How does a small protein grip a surface that is part charged helix and part loop? That was the problem posed by a SWIM-type domain-containing protein from Thermaceae. The helices and strands of the site carried several arginines and a lysine, groups that are costly to take out of water, while its loops presented prolines, serines and a phenylalanine.

The target sequence: MRLELESLLALADERVLERGKTLFLRGAVLEAARSRNRLQARVQGSAPFPYRVEIDLNKGEWRCSCPYTWGPVCKHLVAVAFAALEAPEIFARKKLGRSTPVNLKPLLELSDDELLRFLWQLAEERPELMEEFAYNLMQRYE

The starting design, a 70-residue helical minibinder: GLSREEKIEKITKKNKRDLKKAKKVQNKIMKENPGFGEDEINKKYHQTKDGREYDELDDDYFVELIKLLQ

This is the structural model for those sequences.
């Protein structure tokens, strides 16, 4: 974990590092959560709503909902990385969902047979999602 | 020259004025775009000159403030 976070920080230039560290120090990293080597948080900048930040250390992938396009790592990603290194206790341990909202109302109107067929189709098209889903269900019954 | 405390007061007053301008832009965008999600509202904010400008000014303020406090 530490080496991967330091590798992320090494991609940011000095100005981005300074500003990201400042965001962390002023308490702008909100709603921080982790599950294994995945991190999620909200980072409040100057815009009306906090940006969404996700870091997946296993895949070496990260994203932020901010409009920064000047380099591979924005100040908000830096802020979350600093938070994970310097204040890991602010990260609540919980299951991390995808950030995309899903309207499930159409699924609630399906018959049992229709829902089962949908689940089989999903398992064929996205087996990795079904494996995550099954794992999460098993956690609920422990 | 100005003392450290006077420098901090000066930049903080300026930042408060800039924040008020940014807040007016935020409120206008939210009023004009009811029902839009957070990402879309943030995108519209950054499409404005004032939104982009204040993002830089707010960063500069805190960088300078931390230097003065050291």
């Amino acid at each position: 974990m530490r080496l991967e976070l330091e590798s992320l920080l090494a991609l940011a230039d000095e100005r981005v590092l300074e500003r990201g560290k400042t965001l962390f120090l002023r308490g702008a990293v909100l709603e921080a959560a982790r599950s294994r080597n995945r991190l999620q948080a909200r980072v409040q900048g100057s815009a009306p709503f906090p940006y969404r930040v996700e870091i997946d250390l296993n895949k070496g992938e990260w994203r932020c909902s901010c409009p920064y396009t000047w380099g591979p790592v924005c100040k908000h990603l830096v802020a979350v990385a600093f938070a994970a290194l310097e204040a890991p206790e602010i990260f609540a341990r919980k299951k991390l969902g995808r950030s995309t909202p899903v309207n499930l109302k159409p699924l609630l109107e399906l018959s049992d047979d229709e829902l089962l067929r949908f689940l089989w189709q999903l398992a064929e098209e996205r087996p990795e999602l079904m494996e995550e889903f099954a794992y999460n269900l098993m956690q609920r019954y422990e | 020259g100005l003392s450290r405390e006077e420098k901090i007061e000066k930049i903080t007053k300026k930042n408060k004025r800039d924040l008020k301008k940014a807040k007016k832009v935020q409120n206008k965008i939210m009023k004009e775009n009811p029902g839009f999600g957070e990402d879309e509202i943030n995108k519209k904010y950054h499409q404005t000159k004032d939104g982009r400008e204040y993002d830089e000014l707010d960063d500069d303020y805190f960088v300078e403030l931390i230097k003065l406090l050291q």

Each step made one replacement in the current lead, the best design so far. Every structure and outcome here came from computational prediction, and none was measured.

The first replacement, Val63Leu, was predicted to be unfavorable for binding. From the binder's third helix, valine and leucine both rested against target Glu18, and binder Tyr45 even gained a hydrogen bond to target Ser46. The contacts did not explain the loss, and valine stayed.

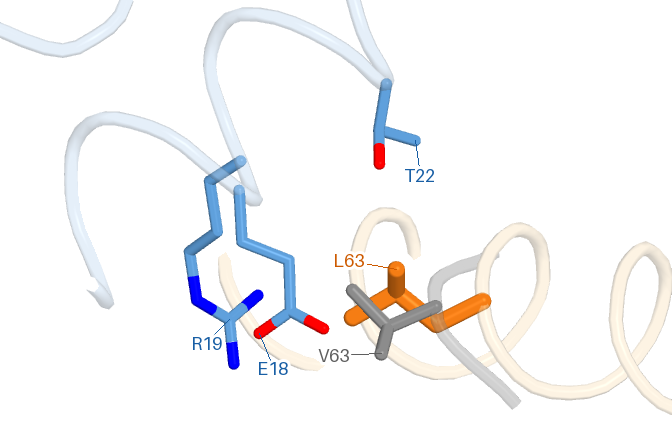
Val63Leu beside target Glu18, Arg19 and Thr22, with the old side chain gray, the new one orange and target residues blue. These views use one predicted model apiece and draw its polar contacts as dashes; the text follows the consensus of the predictions, so the two can differ.

The Glu38Leu variant, set against the current lead, was a far weaker binder in the prediction. This second-helix glutamate had formed a salt bridge with target Arg42 while leaning on target Phe49. Leucine left no reliable bound arrangement, suggesting that hydrocarbon alone could not replace the charge pair.

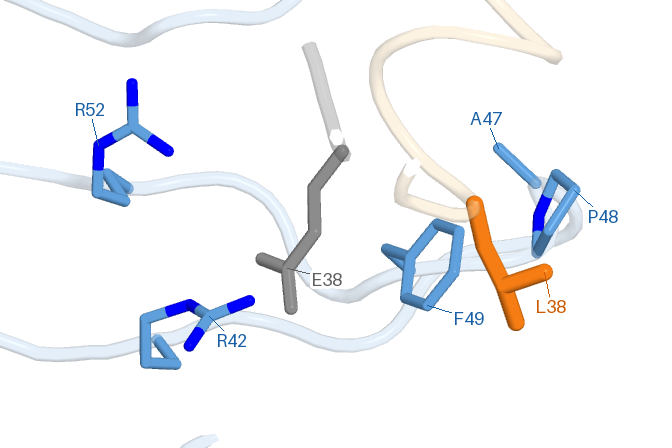
Glu38Leu, overlaid on the earlier pose, near target Arg42, Phe49 and Arg52.

In the Val63Met variant, the binder's modelled hold on the target was much weaker. Valine had touched target Glu18, but with methionine the complex could not be placed with confidence. Since leucine had also lost ground, this position perhaps suited a compact side chain.

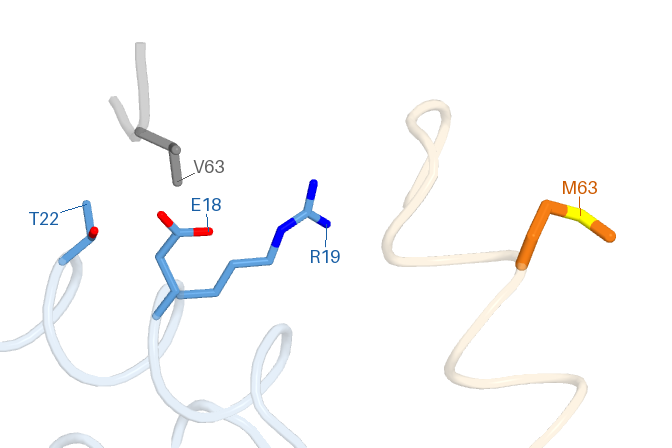
Val63Met, overlaid on the earlier pose, near target Glu18, Arg19 and Thr22.

Against the target, the Asn42Gly variant was computed to perform far worse than the current lead, with no dependable pose. From the second helix, asparagine had nestled among target Ala47, Phe49 and Tyr51 and hydrogen-bonded to the Phe49 backbone. Glycine removed that side chain and may also have loosened the helix.

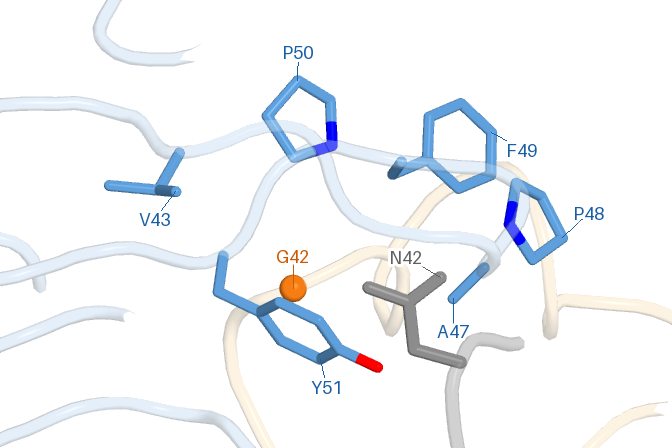
Asn42Gly, set on the earlier pose, among target Ala47, Phe49 and Tyr51.

The Tyr45Arg variant was expected to bind much worse. This second-helix tyrosine had lain along target Ser46, Ala47 and Pro48, hydrogen-bonding to the serine's backbone. Arginine gave no convincing complex, plausibly because it traded a broad ring for positive charge near an already basic surface.

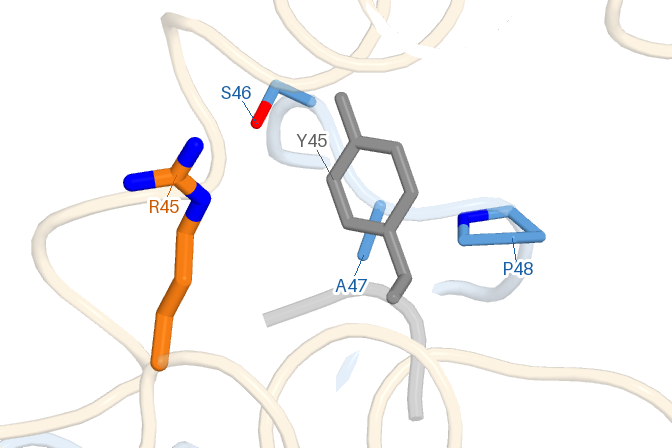
Tyr45Arg, set on the earlier pose, beside target Ser46, Ala47 and Pro48.

The binder bearing Asp39Leu underperformed the current lead by a wide predicted margin, and its placement became uncertain. The aspartate, also in the second helix, had paired with target Arg52. As at binder position 38, losing a salt bridge was the likely cost.

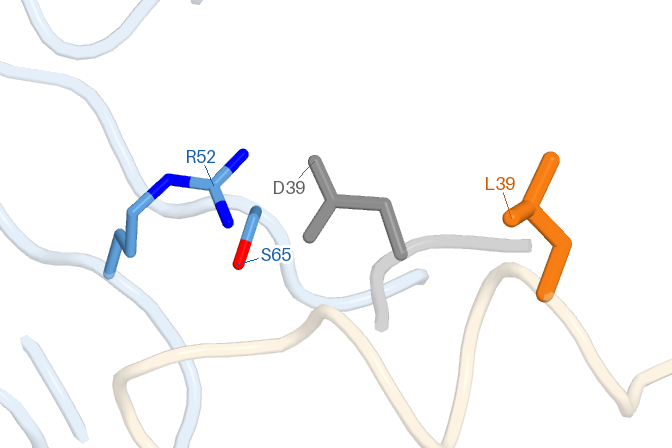
Asp39Leu, overlaid on the earlier pose, near target Arg52 and Ser65.

His46Phe was computed to be strongly unfavorable for binding. The second-helix histidine had contacted target Ala47 and Pro67 and hydrogen-bonded to target Tyr51. Phenylalanine yielded no trustworthy pose. It could not make that bond, and its larger rigid ring may have fitted poorly.

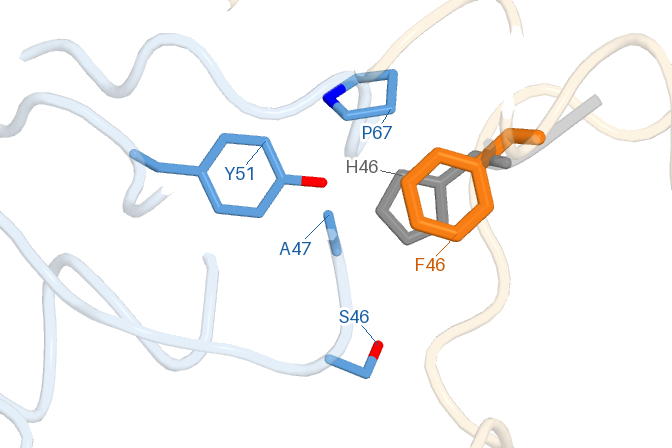
His46Phe with target Ala47, Tyr51 and Pro67.

Compared with the current lead, the Met30Ile variant was modelled as a far weaker binder, with no settled position on the target. Methionine had reached from the first helix to target Phe49. Isoleucine, shorter and branched near the backbone, perhaps lacked that reach.

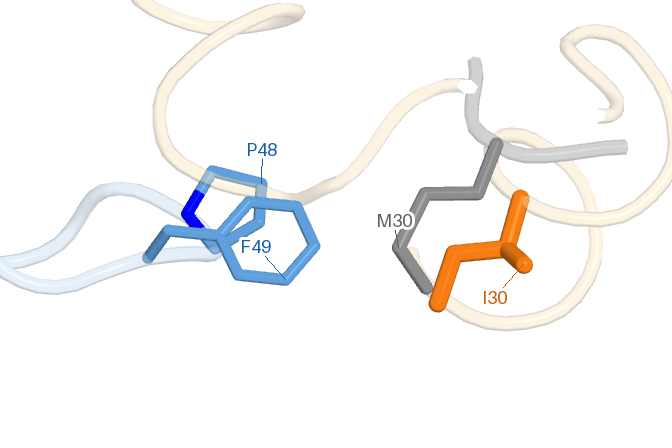
Met30Ile, set on the earlier pose, beside target Pro48 and Phe49.

In the Asp55Glu variant, the predicted hold on the target was much weaker. This third-helix aspartate had made a hydrogen bond to target Ser46 and a salt bridge to target Lys75. Glutamate bonded to target Tyr51 instead, and the pose shifted, parting binder Asp59 from target Arg19 and binder Ile66 from target Thr22. The charge was unchanged, so the extra methylene was the apparent cause.

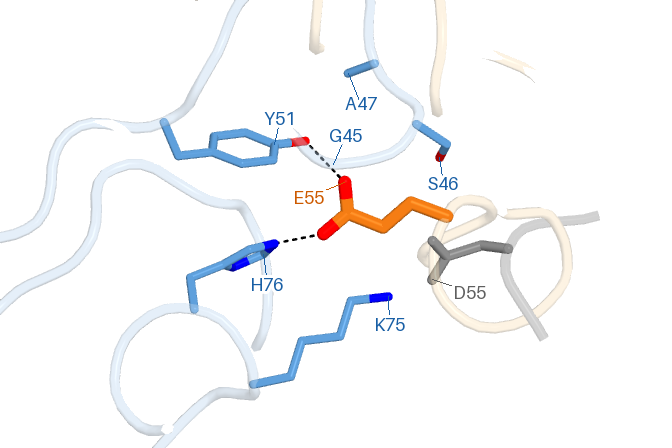
Asp55Glu with target Ser46, Tyr51 and Lys75.

The Asp55Phe variant was predicted to perform far worse against the target than the current lead, and no credible pose emerged. Phenylalanine could supply neither polar link to target Ser46 and Lys75. Together, the two replacements suggested that both length and polarity mattered here.

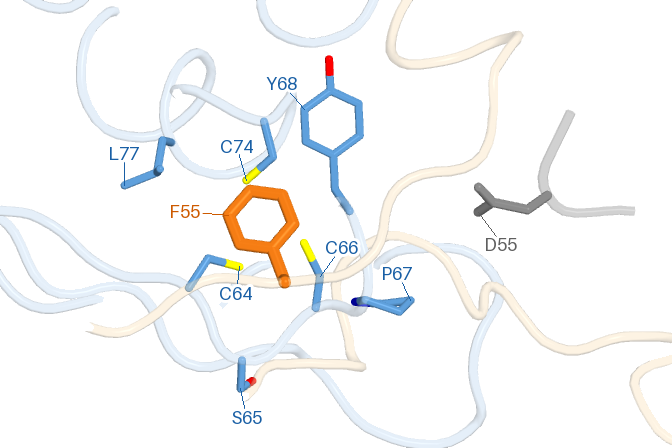
Asp55Phe, overlaid on the earlier pose, with target Ser65, Pro67 and Tyr68.

The Gln26Val variant was expected to bind far worse. From the first helix, glutamine had hydrogen-bonded to the backbone of target Ser46 and rested on target Pro48. Valine, short and nonpolar, could not form that bond, which may explain why its complex was poorly defined. The starting design remained the current lead.

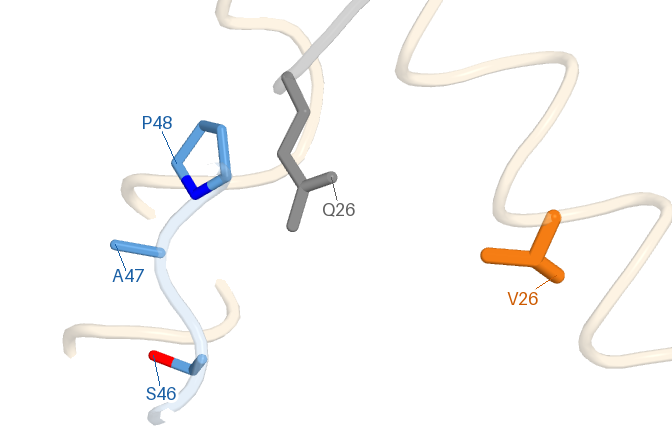
Gln26Val, set on the earlier pose, beside target Ser46, Ala47 and Pro48.

The binder bearing Asp58Asn outperformed the current lead in the prediction and took its place. This third-helix aspartate had formed a salt bridge with target Arg26, which asparagine only grazed, so the contacts did not account for the gain. Possibly a neutral amide eased repulsion among the binder's neighboring acids.

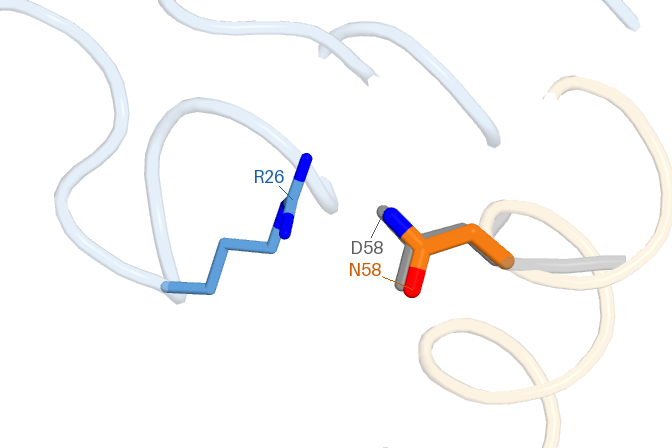
Asp58Asn beside target Arg26, with the old binder overlaid on the new pose.

Phe62Trp was predicted to be favorable for binding and was carried forward with Asn58. Both rings lay against target Thr22 and Arg26 from the third helix, and the larger indole may have covered them better. The gain came even though binder Tyr45 lost its hydrogen bond and packing with target Ser46, and binder Glu56 lost its salt bridge to target Arg19.

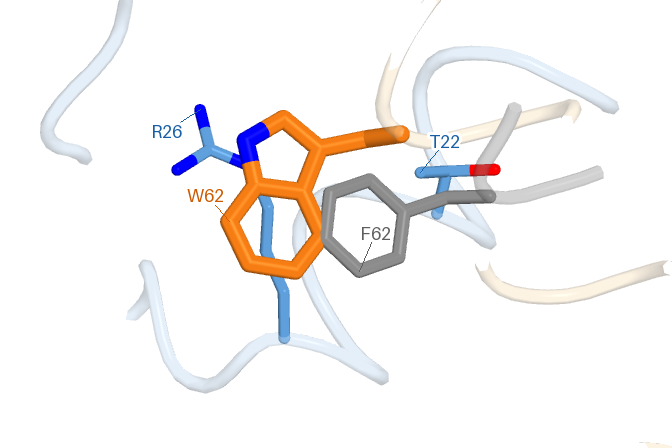
Phe62Trp with target Thr22 and Arg26.

The Ile66Thr variant, set against the current lead, was modelled as a roughly equivalent binder. In the third helix, isoleucine now sat against target Thr22 and Leu25, whereas threonine merely brushed them. Binder Glu56 regained its salt bridge with target Arg19, perhaps offsetting the lighter packing. Isoleucine was retained.

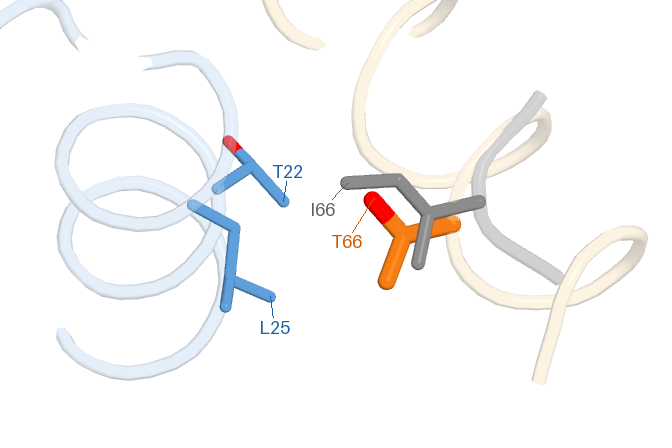
Ile66Thr with target Thr22 and Leu25.

In the Asn58Asp variant, the computed hold on the target was far weaker. Asparagine had only skimmed target Arg26 and Ser46, yet restoring aspartate, now alongside binder Trp62, left no reliable pose. Such light contacts could not explain so large a drop, but both directions of the exchange favored the amide, and it stayed.

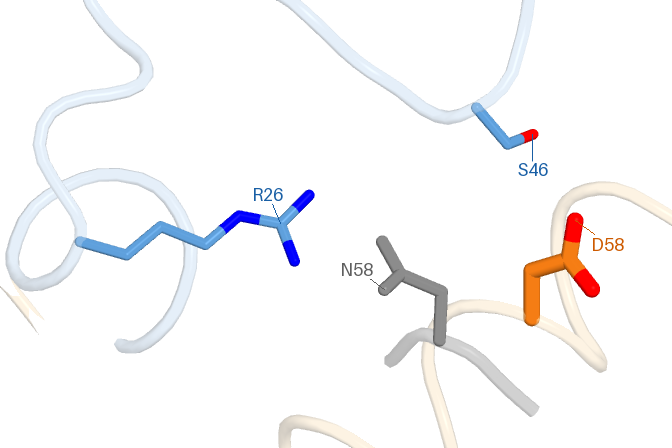
Asn58Asp with target Arg26 and Ser46.

Against the target, the His46Met variant was predicted to perform better than the current lead, and it was kept. By this stage histidine contacted only target Pro67. Methionine reached both Pro67 and target Ala47, and binder Asp55 gained packing against target Ser46. Given the earlier result with phenylalanine, flexibility seemed to matter more than hydrophobicity alone, although the two were tried in different backgrounds.

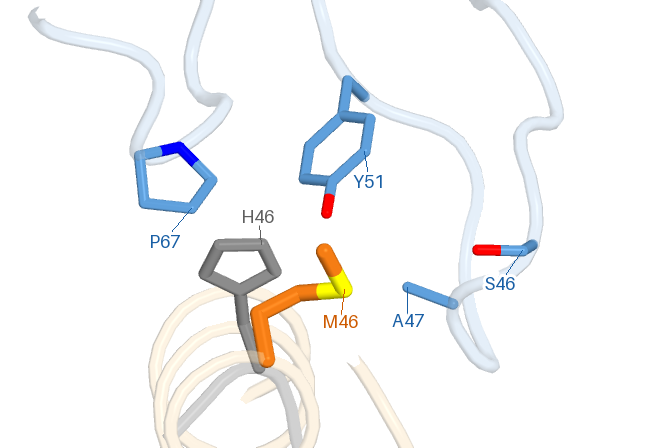
His46Met with target Ser46, Ala47, Tyr51 and Pro67.

The best design overall combined His46Met, Asp58Asn and Phe62Trp. It ranked far above the start in predicted binding, and its interface was modelled with confidence.

Its sequence: GLSREEKIEKITKKNKRDLKKAKKVQNKIMKENPGFGEDEINKKYMQTKDGREYDELNDDYWVELIKLLQ

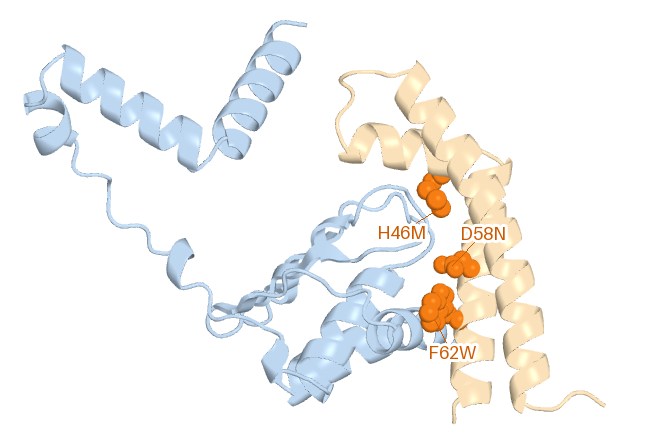
The whole final complex, with the target pale blue, the binder pale orange and the side chains changed from the start as orange spheres.

So what did this target want from a binder? Along its loop from Ser46 to Phe49, the predictions favored amides able to bond to the backbone, the binder's Gln26 and Asn42, surrounded by the ring of Tyr45 and flexible methionines at 30 and 46. They favored acids at binder positions 38 and 39, facing target Arg42 and Arg52, and a short aspartate at 55, linking target Ser46 and Lys75. Binder Asp59 also paired with target Arg19 and Lys75, though it was never varied.

Along the target's helix from Glu18 to Arg26, the predictions preferred a broad tryptophan at binder position 62, a compact valine at 63 and a neutral asparagine at 58, while 66 accepted isoleucine or threonine. They argued against making the acids at 38, 39 or 55 hydrophobic, lengthening 55 or 63, shortening 26, 30 or 42, and placing arginine at 45 or phenylalanine at 46. They also argued against aspartate at 58: even on this basic surface, not every arginine was best met with an acid.